The target is an SRPBCC domain-containing protein from the green algal family Scenedesmaceae, possibly just one domain of it. Its site combines a hydrophobic helical patch with neighbouring strands and loops that carry charged side chains.

Target sequence: MISTVCKIDTELVIPASPAQVWSVFGDFANWGQWNDFMVLPITPSTVGKNCRVLFHLDGGCIKRSVHDPEIMVLDKDRELRWKDYRGAIFSQFFRGSHWYVLQPLPNGHTRFVHGAEMMGLAIPFLGATMRATLQGYKRFNQALADEVVFRCKRQAGKRAVA

The starting binder, an 80-residue helical miniprotein: SEEEKVLTLEITLAALQMALMFQGDPKFEEKKLKILTKLTKFLIKLVKNSKNPKIKKIYKQLKMLLDQIKEMKEVNKKEQ

Structure prediction before any mutation:
Amino acid sequence: MISTVCKIDTELVIPASPAQVWSVFGDFANWGQWNDFMVLPITPSTVGKNCRVLFHLDGGCIKRSVHDPEIMVLDKDRELRWKDYRGAIFSQFFRGSHWYVLQPLPNGHTRFVHGAEMMGLAIPFLGATMRATLQGYKRFNQALADEVVFRCKRQAGKRAVA
Amino acid sequence: SEEEKVLTLEITLAALQMALMFQGDPKFEEKKLKILTKLTKFLIKLVKNSKNPKIKKIYKQLKMLLDQIKEMKEVNKKEQ
């Protein structure tokens, strides 16, 4: 059976509050300083406007992809969500949604949920690309967590010296 | 007919969008980006003054596409 839908669903617990995670994640112009998978040449600004996302993929014949998705949710400390829909004909071949959700945990940590749903007639032919995207999401998540932890340790060290 | 013009523009736009969205080796993509630039600019000129709402949407998508092409040209230069 050939599927025209691909779902990606990843998560990672980050030992920091949602506000601390967002202090790194929400600095959209500087994503390239800590991760090598995604950058935002046009940063998210307002629901209803487009941003630009550039993906750097490892593997297969596709090395990069560029998207100008529409911002659907931009909630500080909680959620970024966007939708890639490029008109009636193109979207029959490829369309999707991509989300980042910060869920507070009882211990003050954050569950970072990072997922996507992609659909269309092109999906059955994009298997290697989708697998590379999944691995890229996992690397993105770990890089975010590492940067957040690094900054938290740095801030704690500054207070201790005083 | 107007309906046929809109359909032709939508098909052409979709083909350009597909050609750009997924990029391979930067060495071989340079010629493709030059061709896409010329075609996209031509279509922009063709439709920029239309009052048809569907064609206005296509115009906005073509402008976005041209900006994406410029982005990819800059990325390819850095990787060479």

All structures and binding changes here are a computational model's predictions, not observations. Each design makes replacements in the running best binder, initially the starting sequence.

Q: The first design changes Met21 to Ala, Gly24 to Ala and Gln68 to Lys. Met21 lies against the target's His67, Arg86, Phe90 and Phe94, Gly24 grazes the site, and Gln68 hydrogen-bonds to the target's Asp68. Would this be predicted to mature affinity?

A: No, predicted affinity erodes sharply, and the model cannot place the binder reliably. Losing methionine's hydrophobic bulk is a plausible cause, but no replacement is isolated.

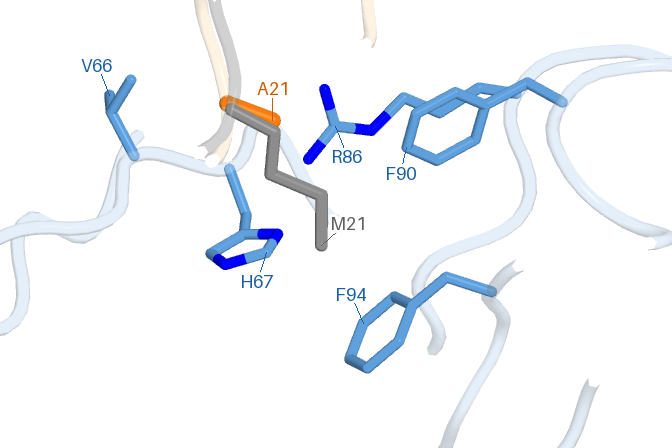
Met21 to Ala near the target's Val66, His67, Arg86, Phe90 and Phe94, with the old side chain gray, the new one orange and target residues blue. These views use one predicted model apiece and draw its polar contacts as dashes; the text counts only contacts that most of the models share.

Q: Asn76, in the binder's third helix, hydrogen-bonds to the target's Arg64. Does the Asn76 to Asp variant show enhanced predicted affinity over the running best?

A: No, it is diminished. Aspartate forms a salt bridge with that arginine, so the contacts do not explain the loss.

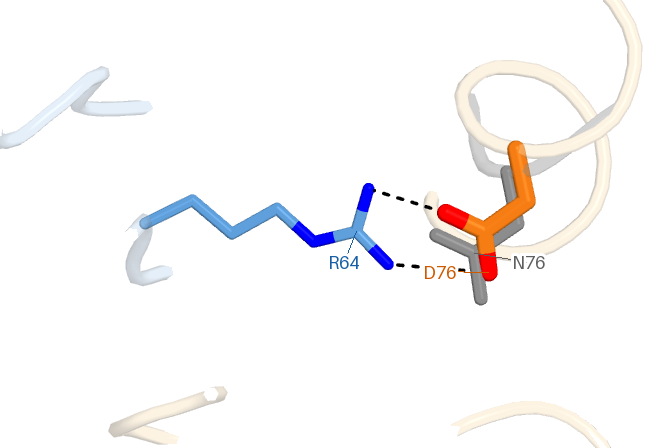
Asn76 to Asp beside the target's Arg64.

Q: Take Leu7 to Ile, Gln17 to Arg and Phe22 to Met. In the first helix, Leu7 brushes the target's Ile89 and Gln17 meets its Arg86 and Phe90. Phe22, in the following loop, touches the target's Ile62, Ser65, Phe94 and Leu126. Is predicted binding better, worse or the same?

A: Worse. Binder Arg17 adds a hydrogen bond to the target's Arg86 backbone, while Met22 reaches only the target's Cys61 and Ile62. Reduced packing or two neighbouring arginines might be responsible.

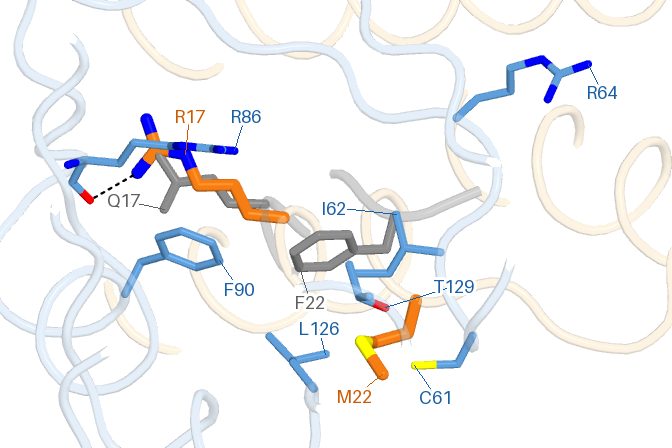
Phe22 to Met and Gln17 to Arg, with target residues including Cys61, Ile62, Arg86, Phe90 and Leu126.

Q: Consider Met18 to Phe, Gly24 to His and Met64 to Arg. Met18 rests on the target's Phe90 and Phe93, Gly24 skims the site, and Met64, in the third helix, meets the target's Asn50 and Asp68. Would these be expected to mature affinity?

A: Yes, predicted affinity matures, and all three carry forward in a new running best. Phe18 keeps both aromatic partners, and His24 makes no lasting contact. The binder's new Arg64 hydrogen-bonds to the target's Asn50 and forms a salt bridge with its Asp68. Aromatic packing and charge pairing could both contribute.

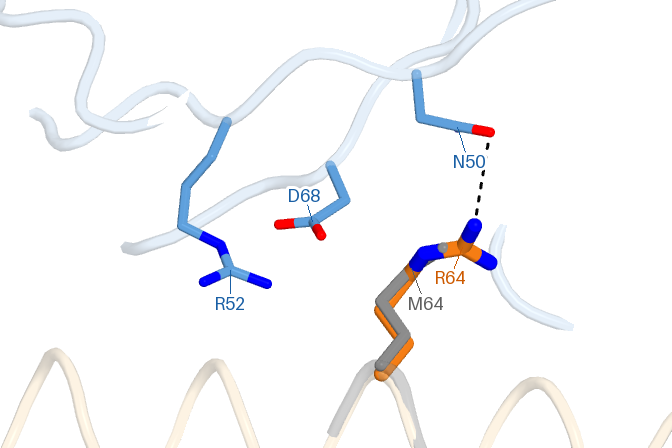
Met64 to Arg near the target's Asn50, Arg52 and Asp68.

Q: In the third helix, Asp67 grazes the target's Arg52, Met72 lies on its Arg64 and Val66, and Glu79 forms a salt bridge with that same Arg64. Do Asp67 to Asn, Met72 to Gln and Glu79 to Tyr together enhance predicted affinity?

A: No, it is greatly diminished, with no dependable binding arrangement. Removing two negative charges near target arginines while making a hydrophobic contact polar may be too disruptive.

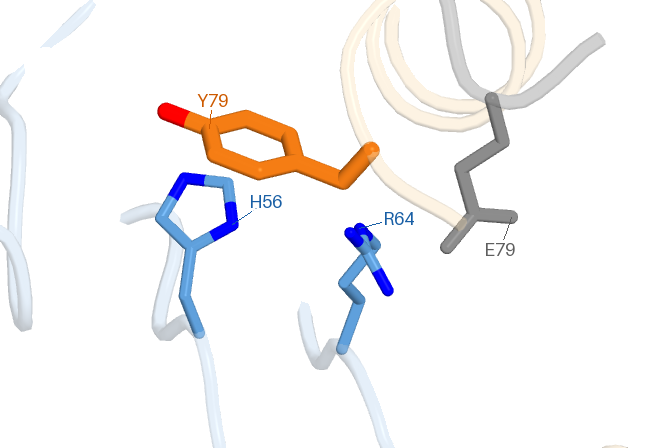
Glu79 to Tyr, overlaid on the earlier design's pose, near the target's His56 and Arg64.

Q: The binder's Phe18 sits against the target's Phe90 and Phe93. Is the Phe18 to Ile variant predicted to bind better, worse or the same?

A: Much worse. Isoleucine touches both rings, but the binder shifts and its Gln17 loses a hydrogen bond to the target's Arg86 backbone. Hydrophobicity alone seems insufficient: a short, branched side chain probably fits less well than phenylalanine or the original methionine.

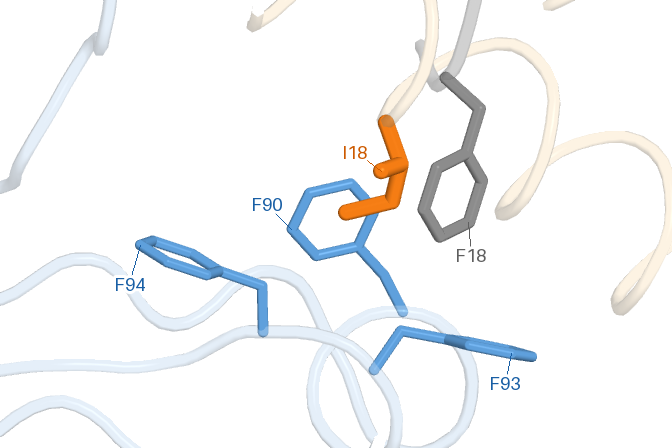
Phe18 to Ile beside the target's Phe90, Phe93 and Phe94.

Q: Gln61, in the binder's third helix, leans on the target's Arg86. Would Gln61 to Asn count as affinity-maturing in the model?

A: No, predicted affinity stays flat, so Gln61 remains. The shorter asparagine only brushes the target's Arg86 and Gly87, suggesting that this contact contributes little.

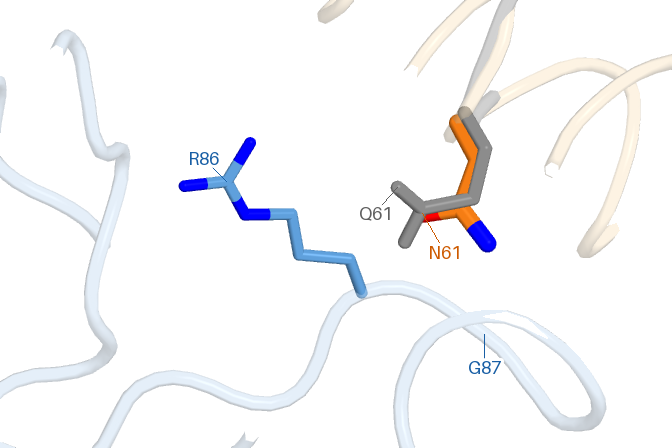
Gln61 to Asn near the target's Arg86 and Gly87.

Q: The binder's Phe22 now touches the target's Cys61 and Ile62. Does Phe22 to Ile enhance predicted affinity?

A: No, it is comparable, and Phe22 stays. Isoleucine keeps only the cysteine contact, so an aromatic ring appears dispensable at this loop position.

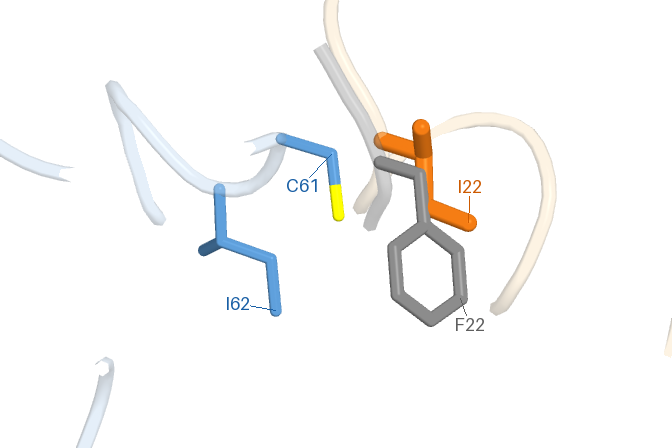
Phe22 to Ile beside the target's Cys61 and Ile62.

Q: Return to the binder's Gln61, against the target's Arg86. With Gln61 to Leu, is computed binding better, worse or the same?

A: The same, and the replacement is not kept. Leucine also rests on the arginine, so the position seems to accept polar and nonpolar side chains alike.

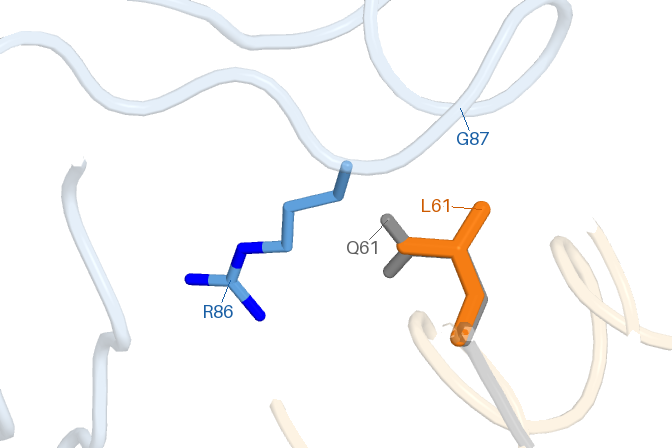
Gln61 to Leu near the target's Arg86 and Gly87.

Q: Glu10 and Ala14, in the first helix, touch the target's Ile89, and Ala14 also meets its Phe90. Gln68 contacts the target's Val66 and Asp68. Would Glu10 to Trp, Ala14 to Ser and Gln68 to Tyr be expected to mature affinity?

A: No, predicted affinity erodes severely, and the binder's placement becomes uncertain. Two bulky rings may crowd the interface, or serine's hydroxyl may suit the hydrophobic patch poorly.

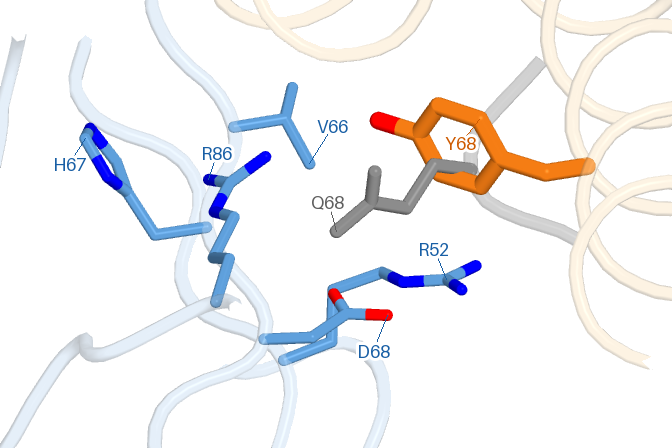
Gln68 to Tyr among the target's Arg52, Val66, His67, Asp68 and Arg86.

Q: Asp25, in the binder's loop, has no persistent target contact. Does the Asp25 to Met variant show enhanced predicted affinity?

A: Yes, it is enhanced, and Met25 joins the running best. Methionine makes no persistent contact either, so any benefit is presumably indirect, perhaps through the loop's shape or charge.

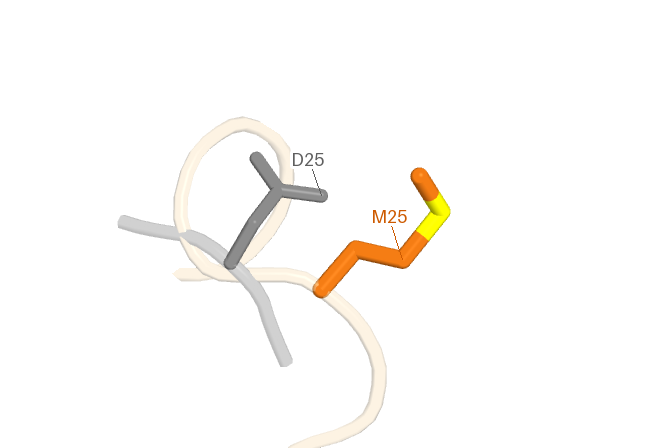
Asp25 to Met, with no target residue close enough to draw.

Q: Ile11, in the binder's first helix, now lightly touches the target's Ile89. Is Ile11 to Glu modelled as better, worse or the same for binding?

A: Far worse. Glutamate presses against Ile89, and although the binder's His24 gains contacts, its Gln23 loses hydrogen bonds to the target's Cys61, Lys63 and Arg64 backbone. A charge beside the hydrophobic patch may unsettle the wider interface.

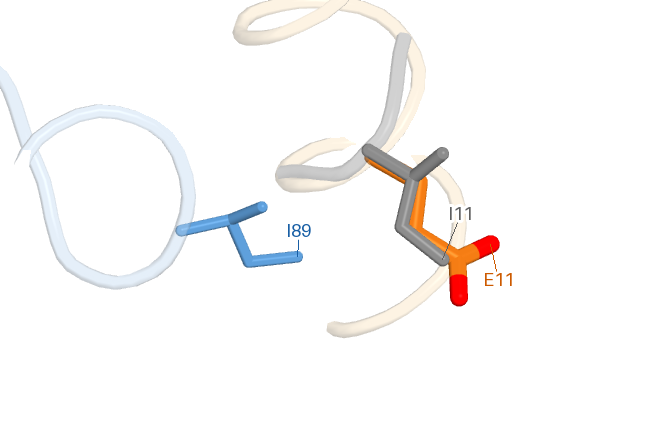
Ile11 to Glu beside the target's Ile89.

Q: Consider Lys32 to Leu, Gln61 to Asn and Val75 to Ile. Lys32, in the second helix, has no steady target partner, Gln61 meets the target's Arg86, and Val75 lies on its Leu54 and Arg64. Would this design mature predicted affinity?

A: No, it erodes heavily. Leu32 stays clear of the target, Asn61 hydrogen-bonds to the target's Arg86 backbone, and Ile75 keeps valine's partners. The binder's Gln23 again loses its hold on the target backbone, a possible cause that cannot be assigned to one replacement.

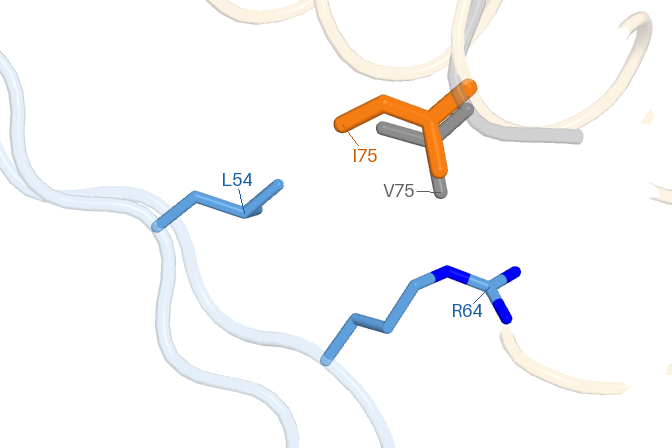
Val75 to Ile near the target's Leu54 and Arg64.

Q: Thr12, in the binder's first helix, makes no steady target contact. Does Thr12 to Ile enhance predicted affinity?

A: No, it is comparable, so Thr12 stays. Isoleucine also remains off the interface, which probably explains the indifference.

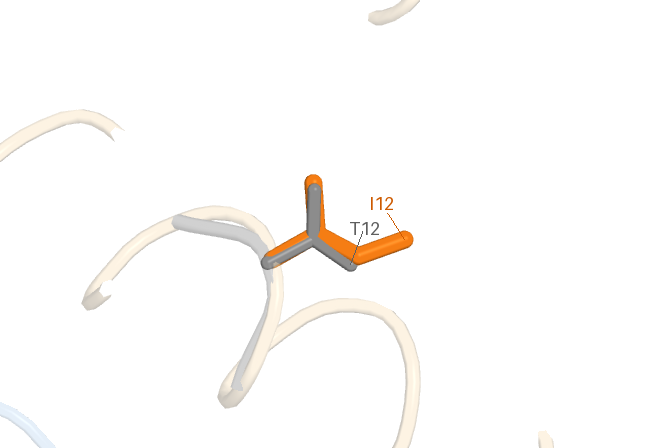
Thr12 to Ile, with no target residue near enough to draw.

Q: Take Phe28 to Asp, Glu71 to Val and Val75 to Ile. Phe28, in the second helix, lacks a steady target contact. Glu71 touches the target's Pro41 and forms a salt bridge with its Arg52, while Val75 meets its Leu54 and Arg64. Is predicted binding better, worse or the same?

A: The same, and none is kept. Asp28 stays off the target, Val71 meets the target's Leu54, and Ile75 retains its neighbours. The binder's Asp67 takes over the pairing with the target's Arg52, perhaps compensating, though binder Arg64 loses its salt bridge to target Asp68.

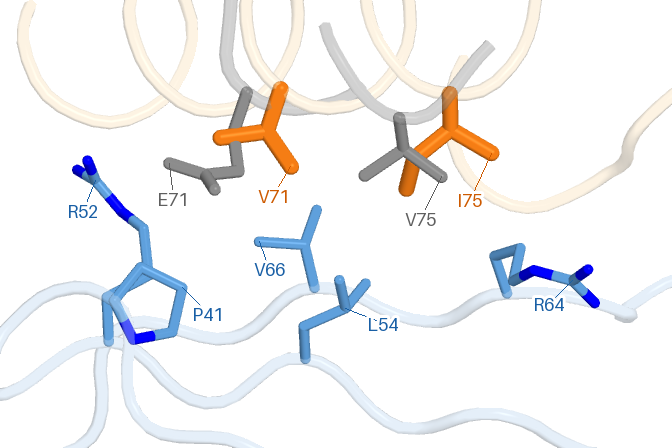
Glu71 to Val and Val75 to Ile among the target's Pro41, Arg52, Leu54, Arg64 and Val66.

The overall best combines Met18 to Phe, Gly24 to His, Asp25 to Met and Met64 to Arg, and is predicted to bind far better than the start.

Its sequence: SEEEKVLTLEITLAALQFALMFQHMPKFEEKKLKILTKLTKFLIKLVKNSKNPKIKKIYKQLKRLLDQIKEMKEVNKKEQ

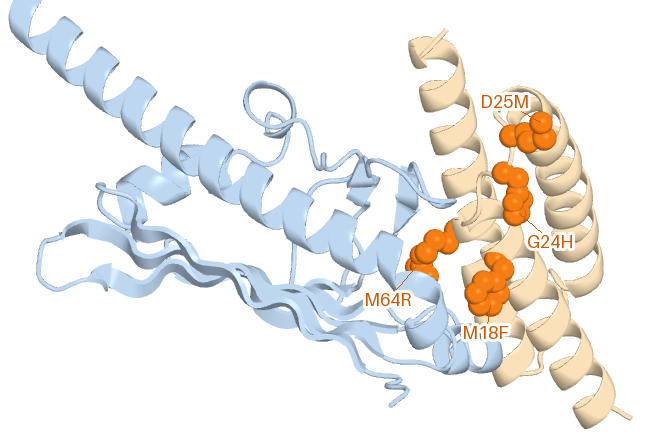
The final complex, target pale blue and binder pale orange, with side chains that differ from the start as orange spheres.

The predictions favor covering the target's Ile89, Phe90 and Phe93 with nonpolar binder side chains: Ala14, Met21 and an aromatic Phe18. In the binder's loop, they favor Met25 over aspartate, a hydrophobic residue at 22, and Gln23 hydrogen-bonded to the target's backbone.

Along the binder's third helix, the favored design pairs Arg64 and Gln68 with the target's Asp68, Glu71 with its Arg52, and Glu79 with its Arg64, while Met72 and Val75 cover the target's strands. These roles rest on contacts and combined replacements, so their individual importance is uncertain.

Binder positions 12 and 61 appear tolerant. The predictions argue against glutamate at 11, isoleucine at 18 and aspartate at 76, and for caution with any replacement that loosens the loop's hold on the target's backbone.